The target is AdeT2, a probable solute-binding protein from Acinetobacter baumannii. Its site combines beta strands, neighbouring helices and several loops.

Target sequence: MGSTSGIGLIPNNRTARNLLQLLNHPTIEKRLINKDYEAVGMIPVGTANMVMKTKKISKVAQLRGQRIGVLANNPPQQALVRSVGAQPVYVDLSNAIAQFQQNKIDIMPAPVYGLLPYNLQKDFGPDTQVINFPLAYFGVNIIIKPQAYPANFGRKIRAWFVQNSQLLTNRAIQWENHLPAYYWVDVSFYEKQSYDIMVAKIRNQYVRSGYYDAYFVELMKRLRCIDDPRYFECPMSR

Starting minibinder, 63 residues: HDNATPEEREEAFKLFAKAYGLDPDDPDMQLLREAFKDALFEYNDTYGYITPREIMEFFRRLP

Structure prediction before any mutation:
């Protein structure tokens, strides 16, 4: 299941909803279960975007030399940061904001909902901006040991996620809509495409190494094309 | 993998339900509630686990 949320695969909450609606499709369900583990859902929290203390960054090249927070145990995210000439700095969910406030990182990737308690300019500095390009999707996968439960226990939970996929993802959209629009820095179509190509290159390295499951990566690319048929990896993109 | 207590896992479930505007006592959610007692939580591609305590902090911060 983790390969479905690989870098660049879920660009928005609609693609996350489309994934949730497929959790009990027969071909997908059998790949969610092995003898030791079974995926029974994903809690959709929303997109993670780069938060920066400056208005000067809107292009990939401008990331060079920046100290960018990354989570431990996320090699693709670390490789992406290095590929743009930036320095990865380890953070965890509990200390990322404090390190950003203490100027130990220049750029903090954060789920948008996590920003809502703050006045970004007052709390992080007057030039604080959020890049309007999703770096990742933050979803919480729920994993059980299937042998500890009755038959169909996991399938019934997945059915609940299928049925409630719109309710759950609409909540994430509501949180993201509470962040005032004036914090956002838009990037051009060509800059978005440049980010997308670079992210896909790193993701494909991790498919070749076996870190990502090729089947799920292809599934998520196709689901993204439903929402965004012009994405450069789509078969009929223009 | 983690050592969260049953009470912490129950609180994580209730905070999840509250964050999404759900009733934690809804009959349709009780299998999910049971799963929270022993589940692993994973937030990235194939690696990187979230503990029930991190989930609680995560959802407490929502408006």
């Amino acid at each position: 299941m983790g390969s479905t949320s690989g870098i660049g695969l879920i660009p928005n909450n609609r693609t996350a909803r489309n994934l949730l609606q497929l959790l009990n499709h027969p071909t997908i369900e059998k790949r969610l279960i092995n003898k030791d583990y079974e995926a029974v859902g994903m809690i959709p929290v929303g997109t993670a975007n780069m938060v920066m203390k400056t208005k000067k960054i809107s292009k990939v090249a401008q990331l060079r030399g920046q100290r960018i927070g990354v989570l431990a145990n996320n090699p693709p995210q670390q490789a992406l940061v290095r590929s743009v000439g930036a320095q990865p700095v380890y953070v965890d969910l509990s200390n990322a904001i404090a390190q950003f406030q203490q100027n130990k990182i220049d750029i903090m990737p954060a789920p948008v909902y996590g920003l809502l308690p703050y006045n970004l300019q007052k709390d992080f500095g007057p030039d604080t901006q959020v890049i309007n390009f999703p770096l990742a999707y933050f979803g919480v996968n729920i994993i059980i040991k299937p042998q500890a439960y009755p038959a169909n226990f996991g399938r019934k939970i997945r059915a609940w996620f299928v049925q409630n996929s719109q309710l759950l993802t609409n909540r994430a959209i509501q949180w993201e809509n509470h962040l005032p629009a004036y914090y956002w820095v838009d990037v051009s179509f060509y800059e978005k495409q440049s980010y997308d190509i670079m992210v896909a290159k790193i993701r494909n390295q991790y498919v070749r190494s076996g870190y990502y499951d090729a089947y799920f990566v292809e599934l998520m690319k196709r689901l993204r094309c439903i929402d965004d048929p012009r994405y450069f990896e789509c078969p009929m993109s223009r | 993998h983690d050592n969260a207590t049953p009470e912490e896992r129950e609180e994580a479930f209730k905070l999840f339900a509250k964050a999404y505007g759900l009733d934690p006592d809804d009959p349709d959610m009780q299998l999910l509630r049971e799963a929270f007692k022993d589940a692993l939580f994973e937030y990235n591609d194939t690696y990187g686990y979230i503990t029930p305590r991190e989930i609680m902090e995560f959802f407490r911060r929502l408006p």

All structures and changes in binding here come from computation, not measurement. Each round makes swaps in the template, the best binder so far, and they carry forward only if the variant replaces it.

## Round 1

What happens to predicted affinity with Tyr20 to Trp, Ala39 to Tyr and Phe58 to Ile?

It holds steady, and the template stays. Trp20 keeps tyrosine's packing partners and Tyr39 reaches target Ile142 through Ile144, while the smaller Ile58 loses target Val45 and Tyr113. Gains and losses may cancel.

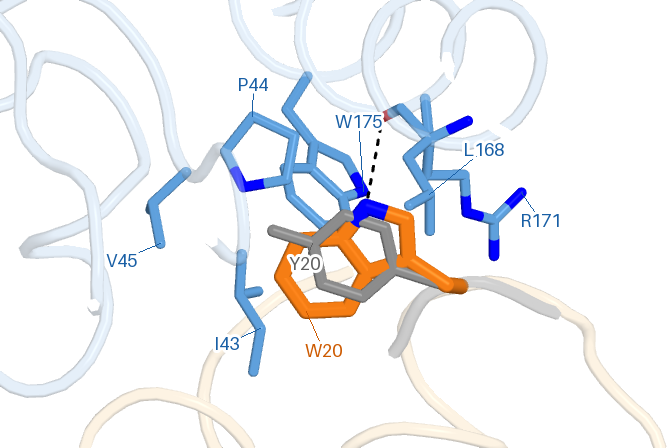
Tyr20 to Trp near target Ile43, Leu168 and Trp175, with the old side chain gray, the new orange and the target blue. Dashes in these pictures mark polar contacts in a single prediction; the text follows the consensus of the predictions, so the two can differ.

## Round 2

Do Asn44 to Val, Tyr49 to Phe and Arg61 to Lys improve or worsen predicted binding?

Neither, so none is kept. Val44 settles against target Ser5, Met42 and Gly139 and adds backbone hydrogen bonds, while positions 49 and 61 remain peripheral. Contacts lost by binder Ile50 and Pro63 may offset that gain.

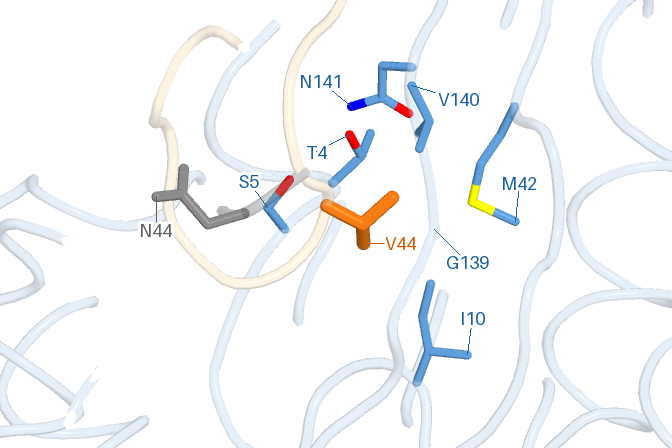
Asn44 to Val near target Ser5, Met42 and Gly139.

## Round 3

In which direction do Ala19 to Phe and Tyr20 to Phe push predicted binding?

Nowhere; the template stands. Phe19 reaches the rings of target Tyr113 and Trp175, but Phe20, lacking a hydroxyl, gives up the hydrogen bond to target Pro44's backbone. Added packing may balance the missing bond.

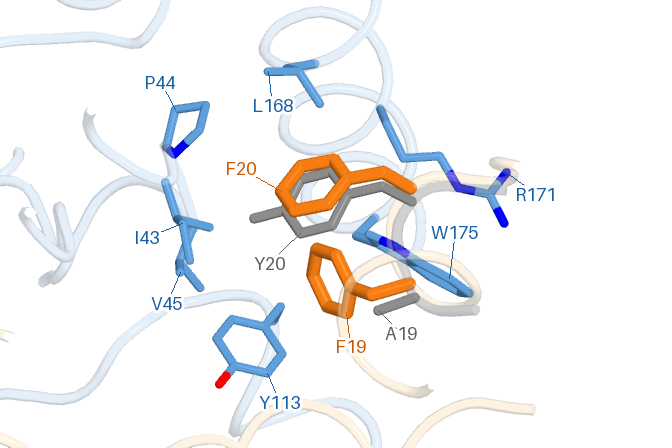
Tyr20 to Phe and Ala19 to Phe near target Pro44, Tyr113 and Trp175.

## Round 4

Could you say whether Ala35 to Trp with Thr46 to Val is favourable?

No, predicted binding is far worse, and both are dropped. Trp35 extends beyond target Phe153 to Ile142 and Ile144, and Val46 meets target Leu71. Binder Leu31, Glu34 and Phe41 lose contacts, suggesting that the bulky indole displaces its neighbours, though neither swap is tested alone.

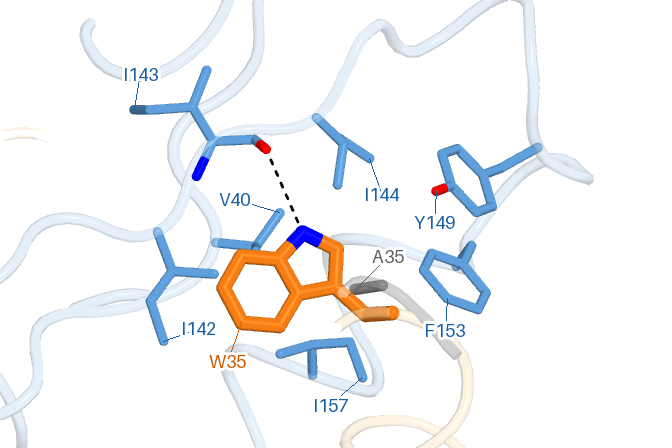
Ala35 to Trp near target Ile142, Ile144 and Phe153.

## Round 5

Do Phe41 to Ser, Tyr43 to Ile and Asp45 to Ala damage binding?

They do; predicted binding suffers, and the template stays. Ser41 only grazes target Val140 and Ile142, which phenylalanine covered. Binder Ile43 keeps target Phe138 but loses Leu71, while Ala45 touches target Gly2. Removing the strand's rings probably leaves this hydrophobic surface poorly covered.

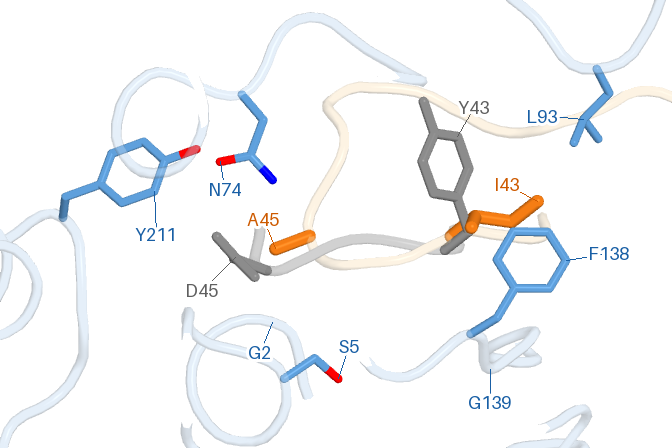
Asp45 to Ala and Tyr43 to Ile near target Gly2 and Phe138.

## Round 6

Would a variant with Tyr20 to Trp, Leu22 to Met and Leu32 to Phe lose grip?

No, its modelled grip stays about the same, and it is set aside. Trp20 adds target Val45, Met22 adds Leu168, and Phe32 adds Ile43 and Ile142. Binder Phe58 loses target Val45 and Phe138, so the extra bulk may merely redistribute packing.

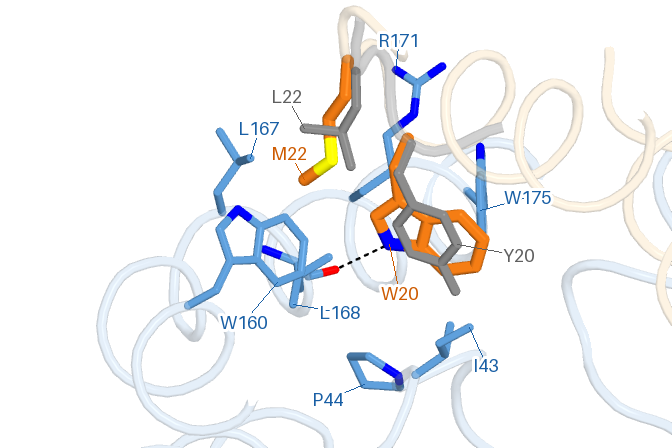
Tyr20 to Trp and Leu22 to Met near target Trp160, Leu168 and Trp175.

## Round 7

How does predicted affinity respond to Leu31 to Phe, Ala39 to Arg and Ile55 to His?

It falls, so the template stands. Phe31 gains no partners, Arg39 finds no lasting contact, and His55 sets a polar ring against target Phe138 and Val140. The binder shifts and its Leu40 loses a backbone hydrogen bond to target Ile143, a plausible cost.

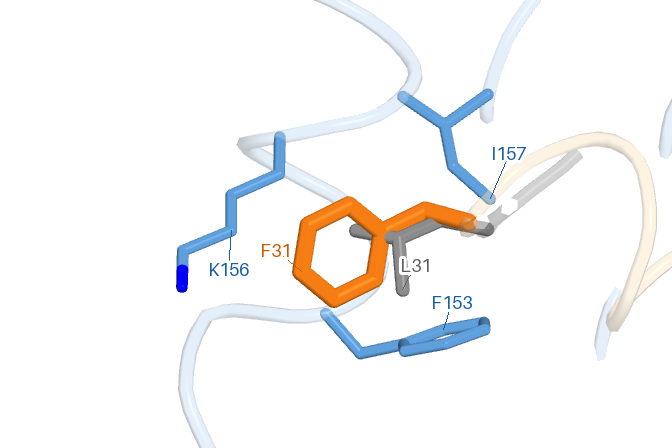
Leu31 to Phe near target Phe153, Lys156 and Ile157.

## Round 8

Do Leu40 to Gln, Asn44 to Ser and Phe58 to Val help or hurt predicted binding?

They help, and this variant becomes the template. Where asparagine hardly engaged, Ser44 rests against target Met42 and hydrogen-bonds to the backbone of Tyr137 and Gly139. Gln40 leaves target Tyr37 but preserves strand pairing, and Val58 keeps phenylalanine's partners. A better-anchored loop may contribute, though no swap is isolated.

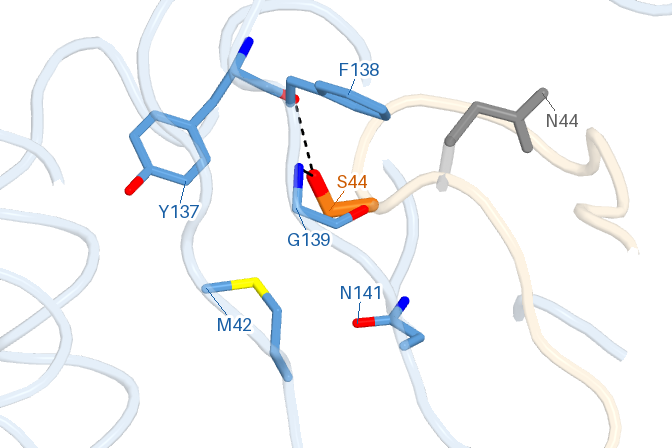
Asn44 to Ser near target Met42, Tyr137 and Gly139, with the old binder laid onto the new pose.

## Round 9

Which way do Ala35 to Met, Leu62 to Ile and Pro63 to Met move predicted binding?

It stays put, as does the template. Met35 adds target Ile142 and Ile157, and Ile62 adds Val45, while Met63 loses proline's packing against target Leu116 and Trp175. Flexible methionine seems easier to accommodate at 35 than tryptophan.

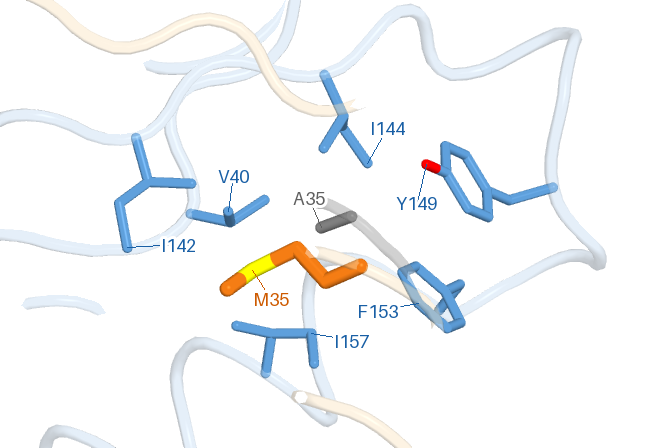
Ala35 to Met near target Ile142, Phe153 and Ile157.

## Round 10

Is Glu42 to Met with Ser44 to Leu a favourable change?

Yes, predicted binding improves, and both enter the template. Leu44 trades serine's side-chain hydrogen bonds for broader packing that adds target Ser5 and Ile10, keeping its backbone bond to Gly139. Binder Met42 lies against target Ile143 as glutamate did, but without a charge. Either swap could help by burying nonpolar surface.

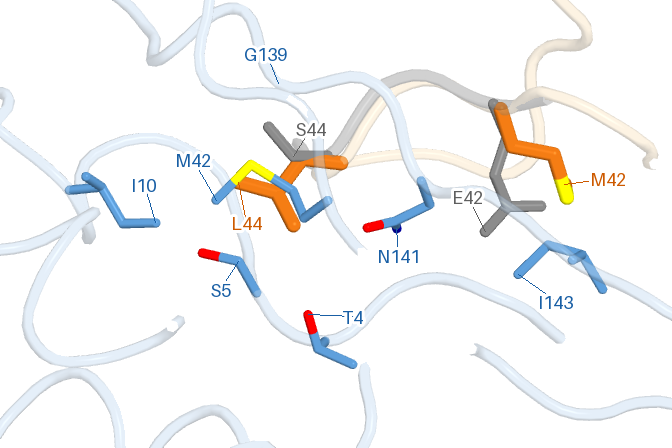
Ser44 to Leu and Glu42 to Met near target Ile10, Gly139 and Ile143.

## Round 11

Is binding harmed by Gln40 to Ile, Gly48 to Glu and Arg61 to Lys?

Yes, predicted binding weakens, and none is kept. Ile40 gains target Tyr37 and Glu48 gains Ala72, but Lys61 loses arginine's contacts, including a salt bridge to target Asp123. That may matter here, whereas in round 2 arginine had little to lose.

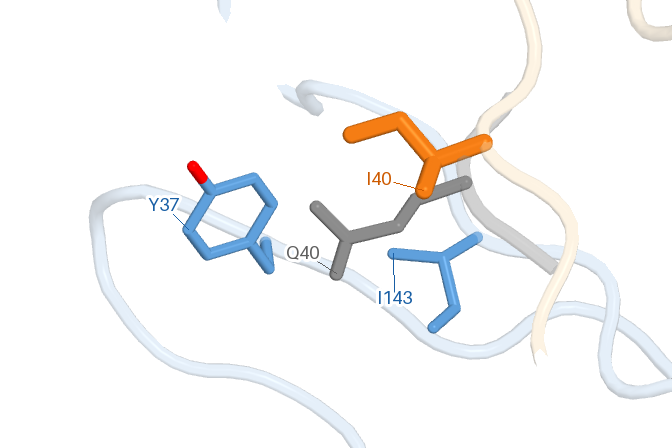
Gln40 to Ile near target Tyr37 and Ile143.

## Round 12

Would Tyr20 to Glu, Leu44 to Asn and Gly48 to Tyr loosen the binder's grip?

Yes, its predicted grip loosens, and the template stays. Glu20 loses target Ile43, Trp175 and the bond to Pro44, while Asn44 exchanges hydrophobic packing for hydrogen bonds. Tyr48's new contacts around target Leu93 do not compensate. Replacing a ring with a charge on a largely nonpolar patch is a likely cause.

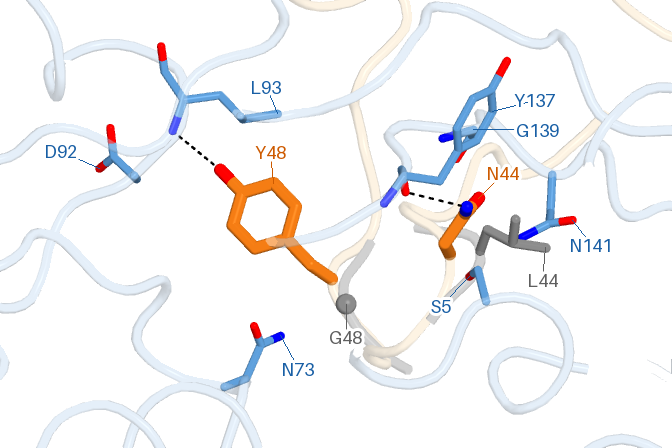
Leu44 to Asn and Gly48 to Tyr near target Ser5, Leu93 and Gly139.

## Round 13

What becomes of predicted affinity with Gln40 to Lys, Leu44 to Asn and Val58 to Phe?

It falls slightly, so these are dropped. Lys40 hydrogen-bonds to target Tyr37, and Phe58 adds Pro111. Asn44 bonds to the target backbone but leaves target Ile10 and Met42, while binder Tyr20 loses Trp175. The lost packing may narrowly outweigh the gains.

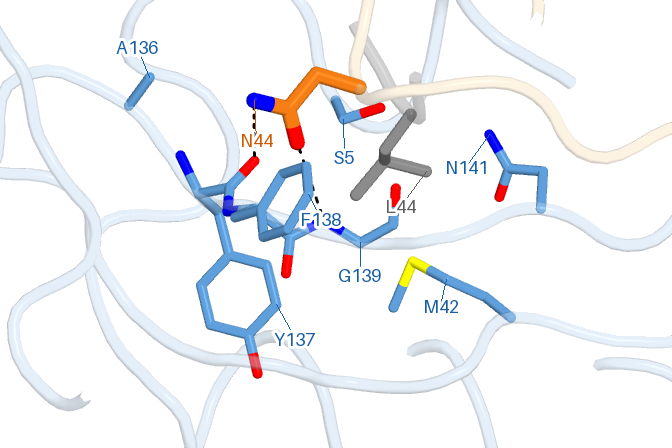
Leu44 to Asn near target Met42, Tyr137 and Gly139.

## Round 14

Can you tell whether Glu34 to Tyr and Tyr49 to His improve or worsen binding?

The prediction looks neutral, and the template remains. Tyr34 keeps target Phe153 and adds Tyr149, while position 49 still has no lasting partner. Binder Val58 and Arg61 lose target Tyr113, perhaps cancelling the new aromatic contact.

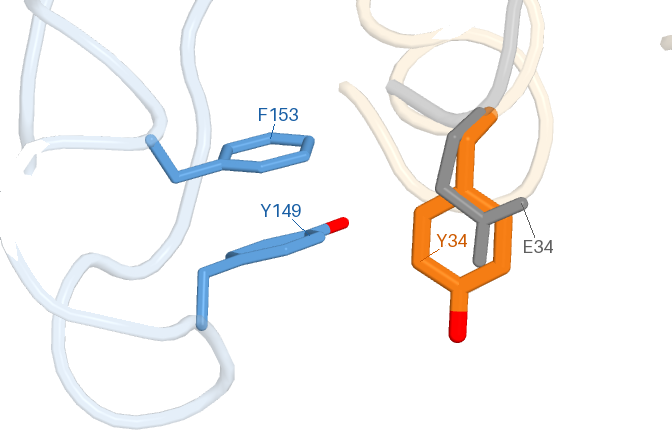
Glu34 to Tyr near target Tyr149 and Phe153.

## Round 15

Where do Leu31 to Val, Leu44 to Asn and Ile55 to Leu send predicted binding?

Neither up nor down, so none is kept. Val31 and Leu55 retain their predecessors' partners. Asn44 loses leucine's packing and only hydrogen-bonds to target Ser5. The contacts do not explain this tolerance, which cautions against blaming Asn44 alone for rounds 12 and 13.

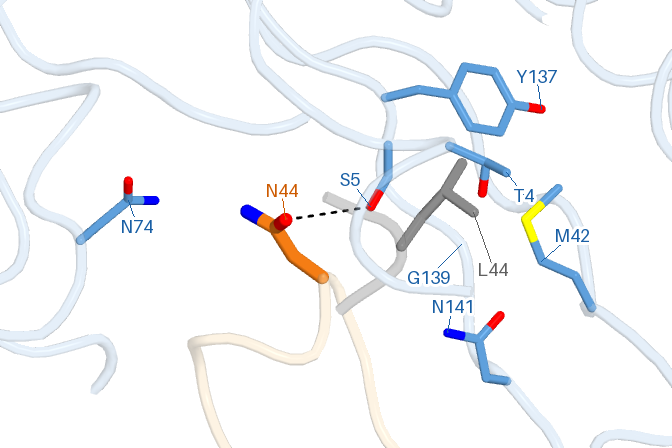
Leu44 to Asn near target Ser5, Met42 and Gly139.

## Round 16

Would you call Asp28 to Ser, Leu31 to Pro and Tyr47 to Gly favourable?

Yes, predicted binding improves slightly, giving a new template. Ser28 stays marginal, Pro31 keeps target Phe153 and Ile157 but loses Lys156, and Gly47 sheds tyrosine's contacts. Binder Asp45 and Thr46 gain hydrogen bonds to target Ile7, Tyr137 and Asn74, so glycine may let the loop settle, though its effect is not isolated.

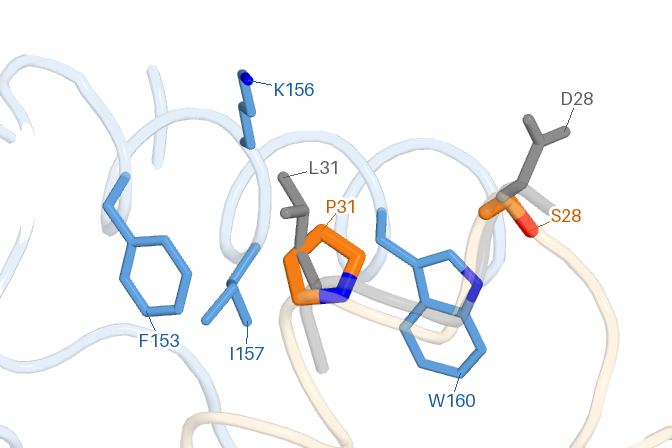
Leu31 to Pro and Asp28 to Ser near target Phe153, Ile157 and Trp160.

## Round 17

Do Leu44 to Val and Arg61 to Lys impair binding?

They don't; predicted binding is stable, and the template stays. Val44 loses target Leu19 but still covers target Ile10 and Met42. Lys61 only brushes target Leu93 and Tyr113, but this template's arginine already lacks the salt bridge, which may make it easier to replace.

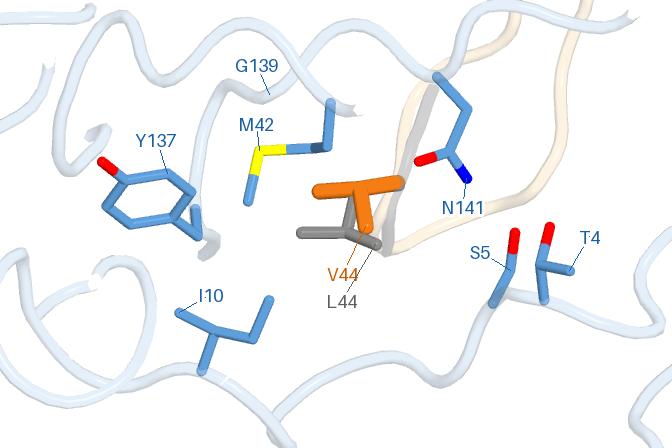
Leu44 to Val near target Ile10, Met42 and Gly139.

## Round 18

With Ser28 to Ile and Met42 to Ser, would the binder lose its hold?

No, its computed hold is similar, and neither is kept. Ile28 gains target Trp160, while Ser42 loses packing against target Ile143. The backbone bond to target Asn141 survives, suggesting that strand pairing here needs no particular side chain.

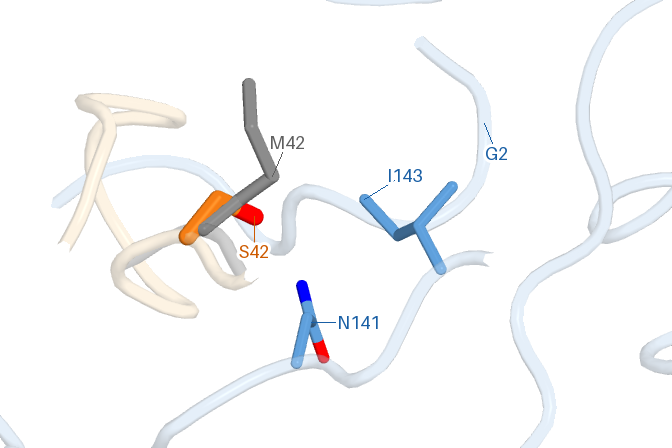
Met42 to Ser near target Asn141 and Ile143.

## Round 19

How does predicted affinity change with Lys14 to Arg, Gln40 to Ile and Gly48 to Glu?

It holds steady, and the template stands. Ile40 gains target Tyr37, while Arg14 and Glu48 make little or no contact. Ile40 and Glu48 also appeared in round 11, so suspicion for that loss falls on Lys61, although the templates differ.

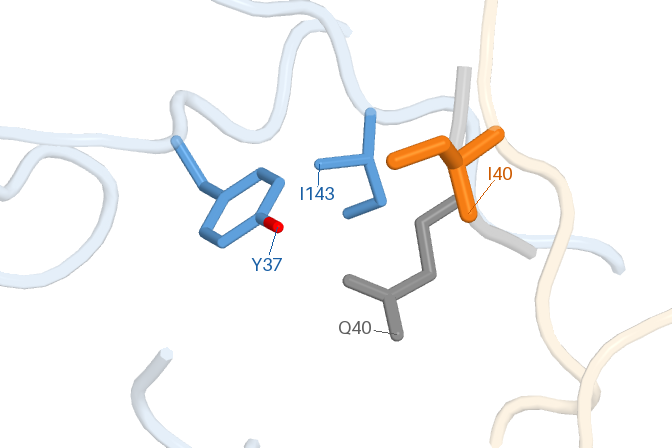
Gln40 to Ile beside target Tyr37 and Ile143.

## What the predictions favour

The best design comes from round 16, and its predicted binding is far better than the start's. It carries Ser28, Pro31, Gln40, Met42, Leu44, Gly47 and Val58.

Final sequence: HDNATPEEREEAFKLFAKAYGLDPDDPSMQPLREAFKDAQFMYLDTGGYITPREIMEVFRRLP

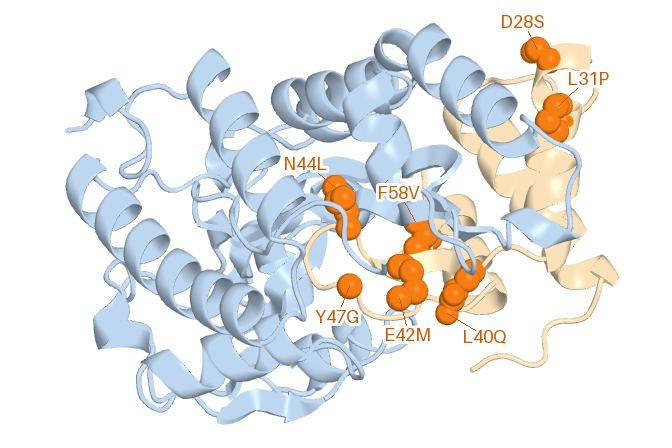
The final complex, with the target pale blue, the binder pale orange and side chains that differ from the start as orange spheres.

The predictions favour a binder strand whose positions 40 and 42 pair through the backbone with target Ile143 and Asn141, with aromatic rings at 41 and 43 covering the adjacent hydrophobic surface. In the following loop, leucine or valine at 44 reaches target Ile10 and Met42, though asparagine is sometimes tolerated, and glycine at 47 may help.

On the helical side, they favour an aromatic residue at binder position 20 and hydrophobic side chains at 16, 22, 29 and 32 around target Trp160. Compact residues suffice at 31 and 58, and arginine at 61 seems most useful when it reaches target Asp123.

The changes to avoid, each seen only alongside other swaps, are tryptophan at 35, glutamate at 20, removal of the strand's rings, and combinations that disturb strand pairing. Extra bulk often adds contacts without improving predicted binding.